The target is a cytoskeleton protein RodZ-like C-terminal domain-containing protein from Roseomonas sp. TAS13, and the sequence used here may be just one domain of it.

Target sequence: MIKRQDGQGRIVLRAAPGPGEGSWVQIRAKGASRPLLSRLLRPGETYTVPAGEGMTLTTGKADALEIIVDGQTSPFLAGRTNVVRDIPLDPDRLRNPAPAGG

The site is a patch of strands bordered by loops. The target's strands supply Trp24, Val25, Gln26, Arg28, Ser38, Arg39, Leu40, Thr58, Thr59 and Arg85, and its loops add Glu21, Ser33, Arg34, Pro35, Arg42, Gly60, Lys61, Asn82 and Val83. The binder is an 83-residue minibinder that meets this surface mainly with its first helix and the loop before it.

Starting binder: SRLITPNDIDLSKYTIEELDVIGYAMFSFYDYAEEHGVKGLPEKSLEKQLLLILQYGLEWMEENDLATKKELRALKEVIKRLQ

Predicted starting complex, target first:
């Protein structure tokens, strides 16, 4: 039986393992002027996004970053490279990024 | 022309604190560029592009009170070293 903790852990950021240099990540929260996080994630490092609304992610190298939602890699960054900004840190949007009308 | 990203930075040239403020300034520049319609930068060497990006990022961070005095000091020292 899996029990929820204090609403944490649904979204995990992981820099891809291997010989690369990792990926810079910046997380900003609604209403905050400064980011909650702004650092280099080294290969294989993870960061668990706090529970909450209105958070966005910016990454310096999208192809070196995995966004894991409820234990499964989100397809949101598939095919993207380099800088991707203002990614909504919303589990539902990250699981189903394809356009509804498409 | 492609803008450099934080992953283009030679990590061996900087301390951990400097790398954090470099990344912060670069992301601040991208926010500034999107908001103000900046479409590109003059084509230059990677080091000259980095300098320009850090200078814009610094100005944006100061204008919006986004960084501590310690972070701004560290960033200004990096800028000074690049030019």
């Amino acid at each position: 039986m899996i029990k929820r903790q204090d609403g944490q852990g649904r979204i995990v950021l992981r820099a891809a393992p291997g010989p690369g240099e990792g990926s810079w990540v910046q997380i900003r929260a609604k209403g905050a002027s400064r980011p909650l996080l702004s650092r280099l994630l080294r290969p294989g490092e993870t960061y668990t996004v706090p529970a909450g609304e209105g958070m966005t992610l910016t990454t310096g190298k999208a192809d070196a970053l995995e966004i894991i939602v409820d234990g499964q890699t989100s397809p949101f960054l598939a095919g993207r490279t380099n800088v991707v900004r203002d990614i909504p840190l919303d589990p539902d949007r990250l699981r189903n990024p394809a356009p509804a009308g498409g | 022309s492609r803008l450099i990203t934080p992953n283009d930075i030679d990590l061996s040239k900087y301390t951990i604190e400097e790398l954090d403020v470099i990344g912060y300034a670069m992301f601040s520049f991208y926010d500034y560029a999107e908001e103000h319609g900046v479409k590109g930068l003059p084509e230059k060497s990677l080091e000259k592009q980095l300098l320009l990006i850090l200078q814009y990022g610094l100005e944006w961070m100061e204008e919006n009170d986004l960084a501590t005095k310690k972070e701004l000091r560290a960033l200004k020292e990096v800028i000074k070293r690049l030019q």

Every structure and every effect on binding described here comes from computational prediction, and none from measurement. Each round makes one or more substitutions in the current lead, the best design so far, and is compared with it.

## Round 1: Phe27→His

Phe27→His, in the binder's first helix, is predicted to impair binding severely. The phenylalanine lies against the target's Trp24, Gln26, Thr58, Thr59 and Gly60, whereas with histidine the model cannot place the binder with confidence. A smaller, more polar ring is probably a poor cover for this broad patch, though there are no reliable new contacts to confirm it. The starting design remains the lead.

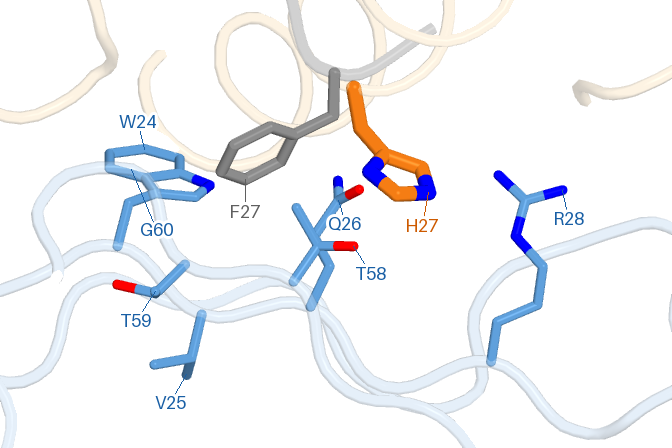
Phe27→His beside target residues including Trp24, Gln26 and Thr58, with the old side chain in gray, the new one in orange and the target's residues in blue. The close-ups each come from a single predicted structure, whose polar contacts are dashed; the description keeps to bonds found in a majority of the models.

## Round 2: Ile16→Gln

Ile16→Gln, also in the first helix, has a large positive predicted effect. Isoleucine makes no lasting contact with the target, while glutamine hydrogen-bonds to the target's Arg42 and to the backbone of its Leu40. An amide can both donate and accept hydrogen bonds, which plausibly suits this polar edge better than a hydrocarbon does. Although binder Thr5 loses its contact with target Val83, this design becomes the current lead.

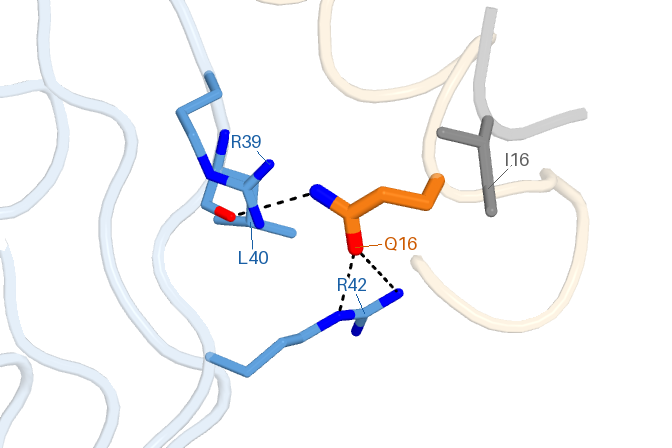
Ile16→Gln with the target's Arg39, Leu40 and Arg42.

## Round 3: Gly23→Phe

Gly23→Phe is expected to hurt badly. In the first helix, glycine only grazes the target's Trp24, and the new ring rests against it. However, binder Ile9 loses its packing on that tryptophan, and the backbone of binder Leu19 loses its hydrogen bond to it. The likely lesson is that glycine leaves room for Trp24 to settle among its other partners. A few contacts gained elsewhere do not compensate, and Gly23 stays.

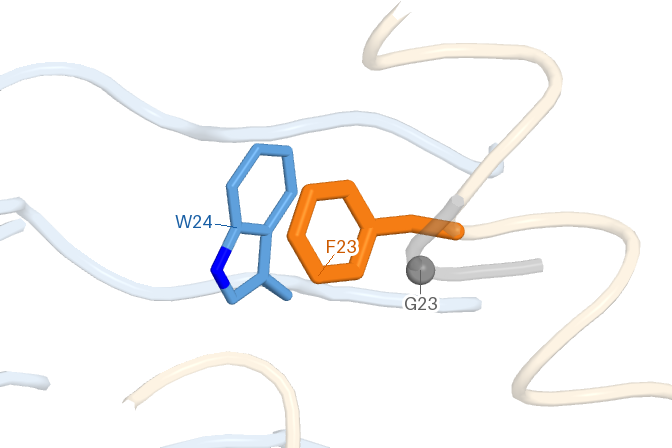
Gly23→Phe next to the target's Trp24.

## Round 4: Phe27→Tyr and Asp65→Glu

The pair Phe27→Tyr and Asp65→Glu scores below the current lead. Tyrosine still packs on the target's Trp24, Gln26 and Thr58, and it hydrogen-bonds to the backbone at Trp24 and Gly60, but it gives up packing on Thr59 and Gly60. In a later binder loop, Asp65 has a salt bridge with target Arg34, while the longer glutamate only brushes Ser33 and Arg34. The hold of binder Ile9 and Leu19 on Trp24 also loosens. Either substitution could be responsible, and neither is kept.

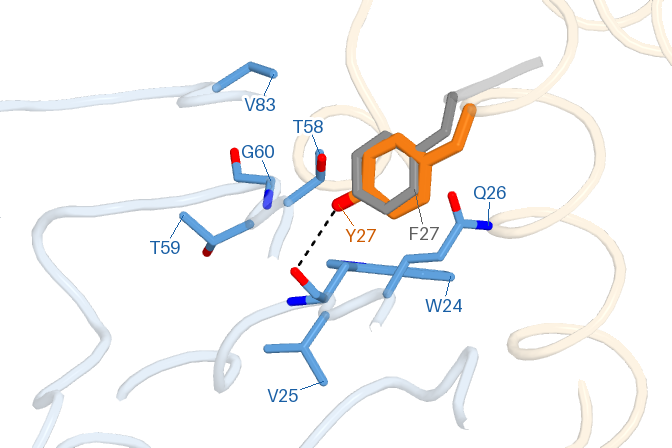
Phe27→Tyr among target residues including Trp24, Gln26, Thr58 and Gly60.

## Round 5: Leu11→Ala

Leu11→Ala, in the loop before the first helix, is predicted to be deleterious. Leucine touches the target's Glu21, Trp24 and Leu40, but alanine reaches only Glu21. A single methyl group seems too short to shield the nonpolar surface here. A salt bridge appears between binder Asp20 and target Arg39 without rescuing the design, so the lead keeps leucine.

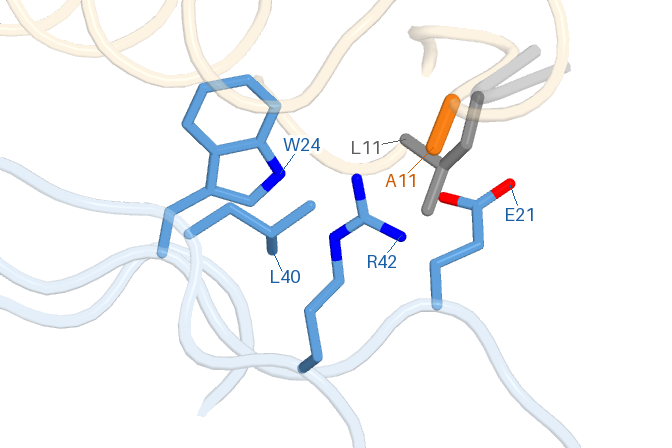
Leu11→Ala with the target's Glu21, Trp24, Leu40 and Arg42.

## Round 6: Phe27→Leu

With Phe27→Leu, the predicted effect is strongly negative. Of the target residues under the phenylalanine, leucine retains only Gln26, and binder Leu11 also comes away from target Trp24. Leucine is hydrophobic but branched and shorter, so this position appears to need the breadth of a flat ring as well as nonpolar character. The lead is unchanged.

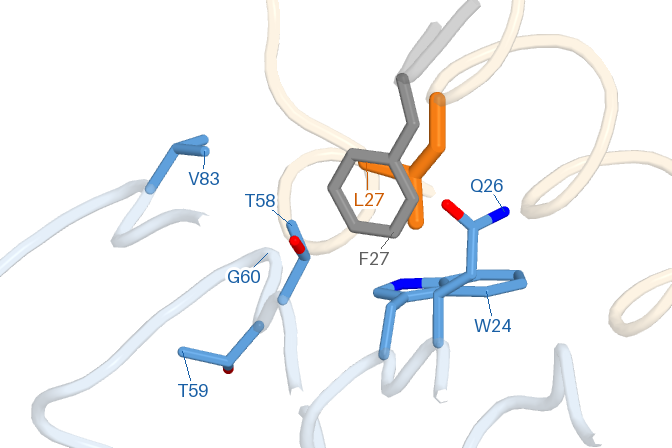
Phe27→Leu against target residues including Trp24, Gln26, Thr58 and Thr59.

## Round 7: Asp20→Tyr

Asp20→Tyr scores far below the current lead. From the first helix, aspartate leans on the target's Arg39 and hydrogen-bonds to the backbone of its Leu40. With tyrosine, no dependable binding arrangement emerges. A compact carboxylate is well suited to accepting a backbone hydrogen bond beside an arginine, and a bulky neutral ring probably cannot take over that job. Asp20 is retained.

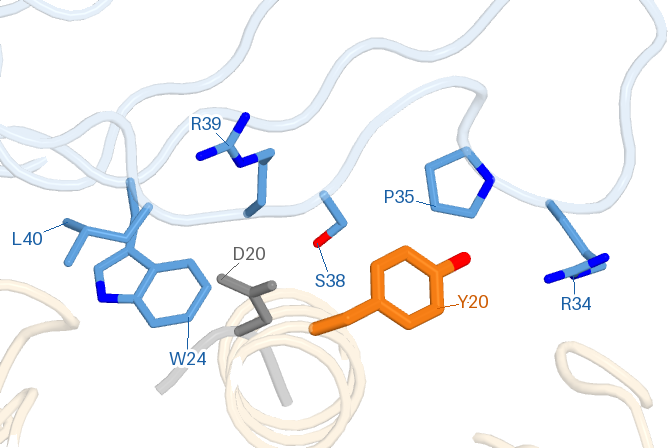
Asp20→Tyr near target residues including Ser38, Arg39 and Leu40.

## Round 8: Tyr24→Asp and Phe27→Tyr

Together, Tyr24→Asp and Phe27→Tyr are predicted to impair binding greatly. In the lead, binder Tyr24 rests on the target's Pro35 and Ser38, one helical turn from Phe27 and its patch around target Trp24. The variant's position on the target is too uncertain to read contacts from. Losing one ring while making its neighbor more polar may disturb the whole helix face, but the two effects cannot be separated. Both substitutions are dropped.

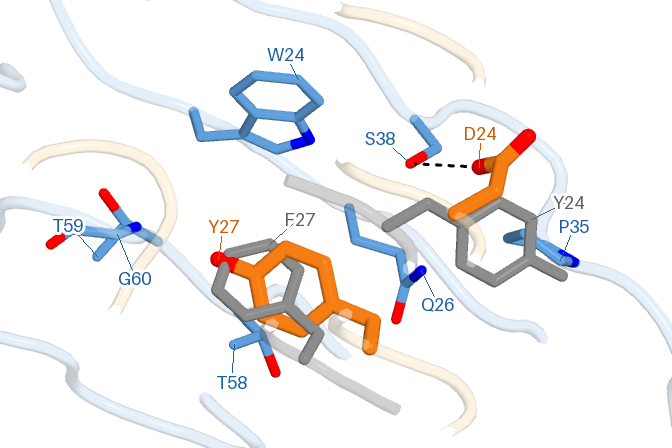
Tyr24→Asp and Phe27→Tyr with target residues including Trp24, Gln26, Pro35 and Ser38.

## Round 9: Leu19→Gln

Leu19→Gln is expected to hurt considerably. This first-helix leucine packs on the target's Trp24 and Leu40, and its backbone hydrogen-bonds to Trp24. Glutamine makes only glancing contact with those two and Arg42. Binder Pro6, Ile9 and Leu11 each lose a contact too, although binder Asn7 finds new hydrogen bonds. The amide that suits position 16 seems out of place one turn along, where the partners are nonpolar. Leucine stays.

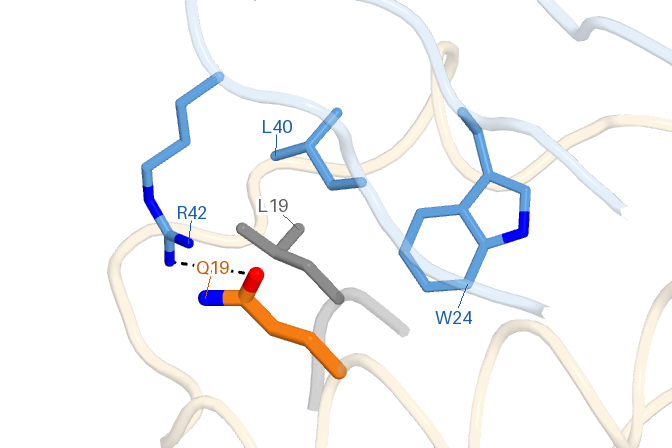
Leu19→Gln facing the target's Trp24, Leu40 and Arg42.

## Round 10: Tyr24→His

The binder substitution Tyr24→His is predicted to improve binding. Histidine packs on the target's Pro35 and Ser38 just as tyrosine does, so the local contacts do not explain the gain. Elsewhere, binder Asp20 forms a salt bridge with target Arg39, the backbone of binder Asp65 hydrogen-bonds to target Ser33, and binder Ile9 slips off target Trp24. Perhaps the smaller ring lets this side of the binder sit more comfortably. His24 joins Gln16 in the current lead.

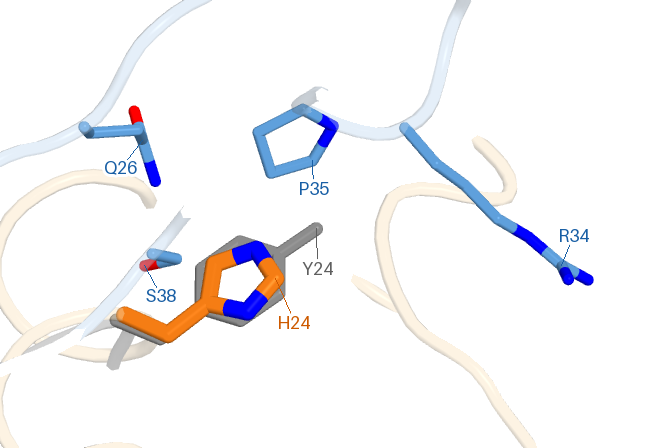
Tyr24→His with the target's Gln26, Arg34, Pro35 and Ser38.

## Round 11: Leu11→Val

Leu11→Val is predicted to be neutral. In this lead, leucine contacts the target's Glu21 and Trp24, and valine keeps both, while binder Ile9 returns to Trp24. Unlike alanine, valine is apparently large enough to reach the tryptophan. With no clear advantage, it is not adopted in this round.

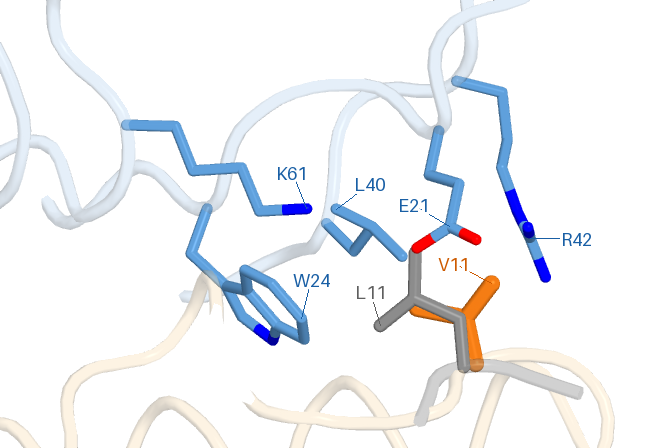
Leu11→Val among target residues including Glu21, Trp24 and Leu40.

## Round 12: His24→Met

For the binder's His24→Met, the predicted effect is negative. Methionine keeps the contact with target Ser38 but loses Pro35, and the salt bridge from binder Asp20 to target Arg39 disappears. Rings often stack well against proline, and both histidine and tyrosine reach Pro35, so a flexible chain may be the poorer shape here. The lead keeps histidine.

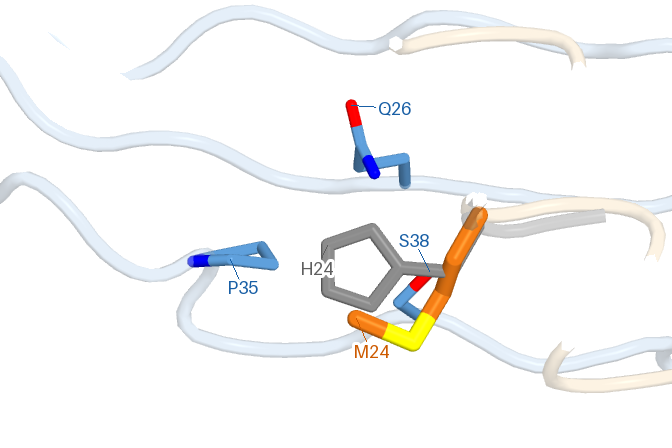
His24→Met with the target's Gln26, Pro35 and Ser38.

## Round 13: Phe27→Leu

Phe27→Leu, now alongside His24, is predicted to impair binding. Leucine touches the target's Gln26 and Thr58 but misses Trp24, Thr59 and Gly60, all of which phenylalanine covers. Binder Ile9 regains contact with Trp24, yet that does not make up the difference. The penalty is milder than in round 6 but points to the same need for a broad side chain, and Phe27 remains.

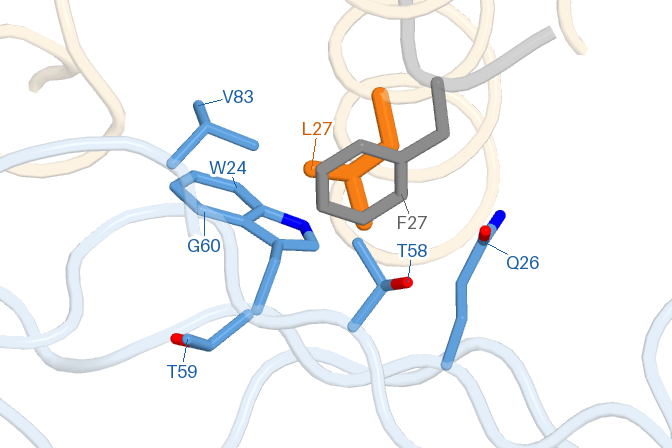
Phe27→Leu with target residues including Trp24, Gln26, Thr58 and Gly60.

## Round 14: Pro6→Phe

Pro6→Phe, in the binder's opening loop, is expected to help. Proline packs on the target's Trp24, Gly60 and Val83. Phenylalanine keeps all of these and extends to Lys61, and binder Ile9 is back against Trp24. The larger ring probably buries more of this surface, where glycine leaves open space and lysine offers a nonpolar stem. The current lead now carries Phe6, Gln16 and His24.

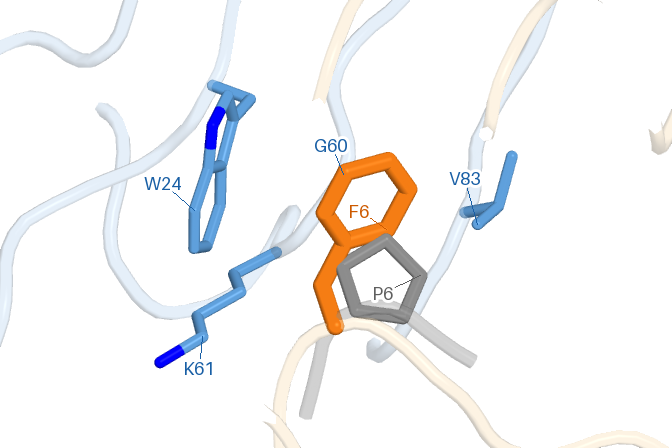
Pro6→Phe with the target's Trp24, Gly60, Lys61 and Val83.

## Round 15: Asn7→Ser

Asn7→Ser leaves predicted binding about where it was. Asparagine, in the opening loop, hydrogen-bonds to the target's Asn82, whereas the shorter serine only skims Lys61 and Asn82. That bond seems to be worth little, perhaps because water can replace it at the rim of the interface. The lead keeps Asn7.

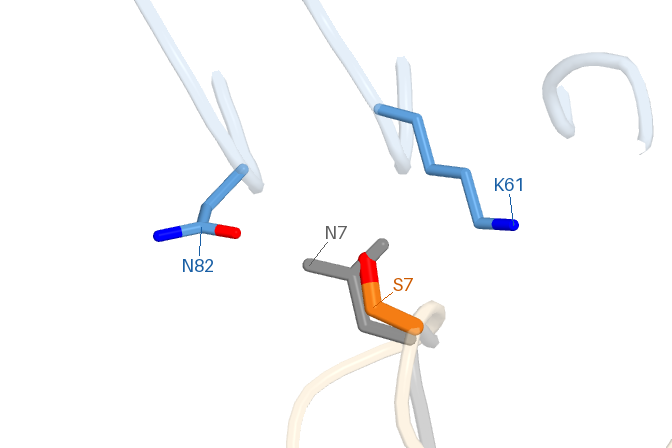
Asn7→Ser near the target's Lys61 and Asn82.

## Round 16: Leu11→Val and Glu17→Asp

Leu11→Val combined with Glu17→Asp scores level with the current lead. Valine holds on to the target's Glu21 and Trp24 but lacks the contact with Leu40 that leucine makes in this lead. At position 17 of the first helix, neither acid engages the target consistently, and the charge is unchanged. Both substitutions appear tolerated, but neither is carried forward from here.

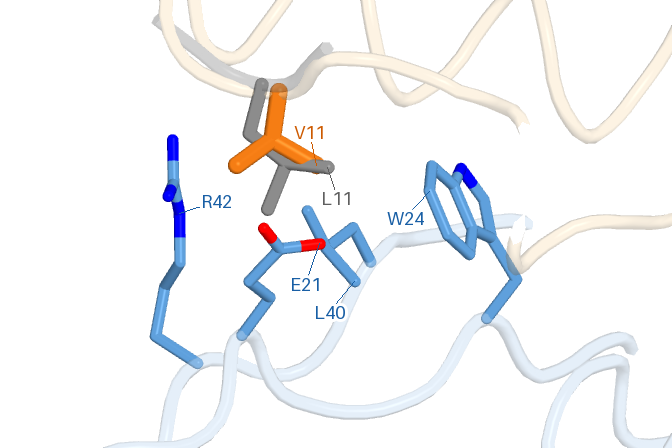
Leu11→Val with the target's Glu21, Trp24, Leu40 and Arg42.

## Round 17: Leu11→Val

On its own in the same lead, Leu11→Val has no clear predicted effect. Again the contact with target Leu40 goes, while those with Glu21 and Trp24 persist. Set beside the alanine result, this suggests that reaching Trp24 is what matters at position 11 and that touching Leu40 is optional. The lead stands.

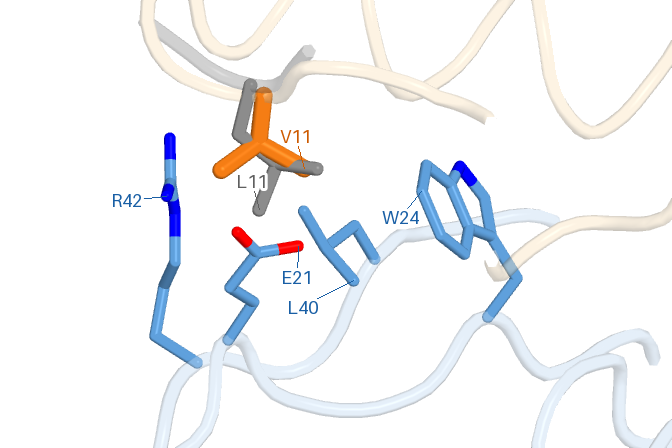
Leu11→Val beside the target's Glu21, Trp24, Leu40 and Arg42.

## Round 18: Leu11→Val and Pro42→Glu

The combination of Leu11→Val and Pro42→Glu is predicted to be beneficial. Valine behaves as before, keeping target Glu21 and Trp24 and losing Leu40. Binder position 42 lies in a loop and has no stable contact with the target as either proline or glutamate. Since valine alone is neutral in this lead, the gain presumably comes from Glu42, by itself or together with valine. The contacts do not show why, although a change in the loop's shape or a long-range attraction to the arginine-rich site is conceivable. Both substitutions enter the current lead.

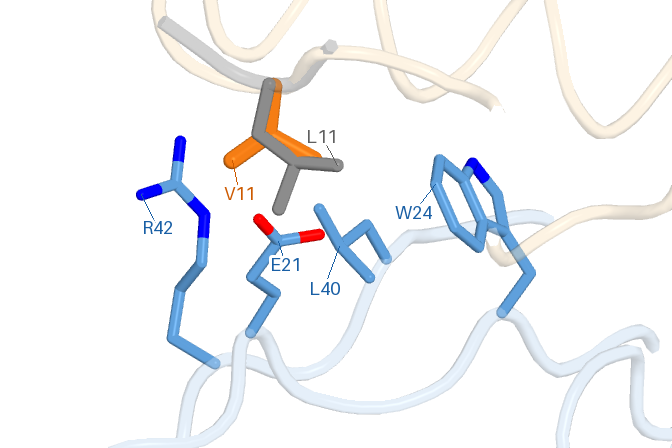
Leu11→Val shown with the target's Glu21, Trp24, Leu40 and Arg42.

## Round 19: Thr68→Val

Thr68→Val is expected neither to help nor to hurt. In this binder loop, threonine hardly reaches the target's Arg34, while valine packs against it. Exchanging a hydroxyl for a methyl group may suit the arginine's stem, but such a small peripheral contact seems to add little. Threonine stays.

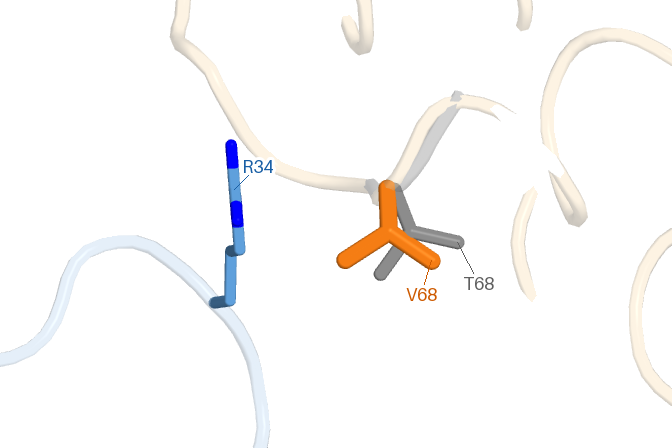
Thr68→Val next to the target's Arg34.

## What the target wants from a binder

The best design is the lead from round 18, which carries Pro6→Phe, Leu11→Val, Ile16→Gln, Tyr24→His and Pro42→Glu. It scores far above the starting design, and its interface is predicted with confidence.

Final binder: SRLITFNDIDVSKYTQEELDVIGHAMFSFYDYAEEHGVKGLEEKSLEKQLLLILQYGLEWMEENDLATKKELRALKEVIKRLQ

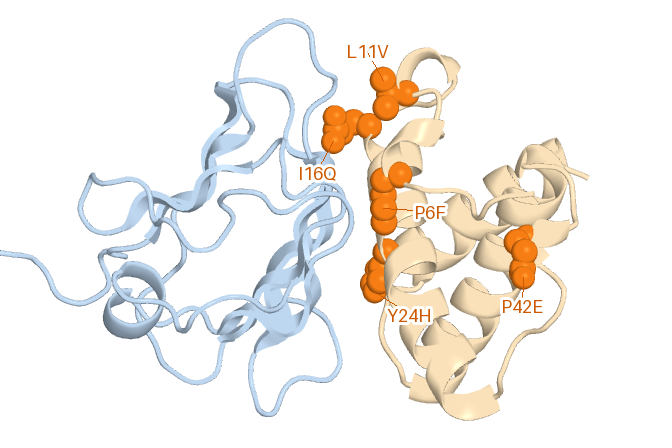
The whole final complex, with the target in pale blue, the binder in pale orange and the side chains that differ from the start as orange spheres.

Above all, the predictions favor a close nonpolar surround for the target's Trp24. Binder Phe27 is central, covering that residue along with Gln26, Thr58, Thr59 and Gly60, and no replacement tried matches it. Phenylalanine at binder position 6 extends the cover toward target Lys61, while position 11 accepts leucine or valine. Position 19 favors leucine, whose backbone hydrogen-bonds to the tryptophan, and glycine at 23 appears to leave needed room.

Beside this core, the predictions favor polar groups that meet the target's Leu40 backbone and its neighboring arginines: binder Gln16 toward Arg42 and binder Asp20 toward Arg39. At binder position 24, a small ring against target Pro35 and Ser38 does best. Binder Asp31 and Asp65 form salt bridges with target Arg85 and Arg34, though neither is tested alone, and the apparent benefit of binder Glu42 remains unexplained. The changes tried at binder positions 7, 17 and 68 make little predicted difference.

The predictions argue against bulk at binder positions 20 and 23, a smaller or more polar side chain at 27, glutamine at 19, alanine at 11 and methionine at 24. They also give little reason to add a contact for its own sake, especially one that displaces the binder's existing hold on the target's Trp24.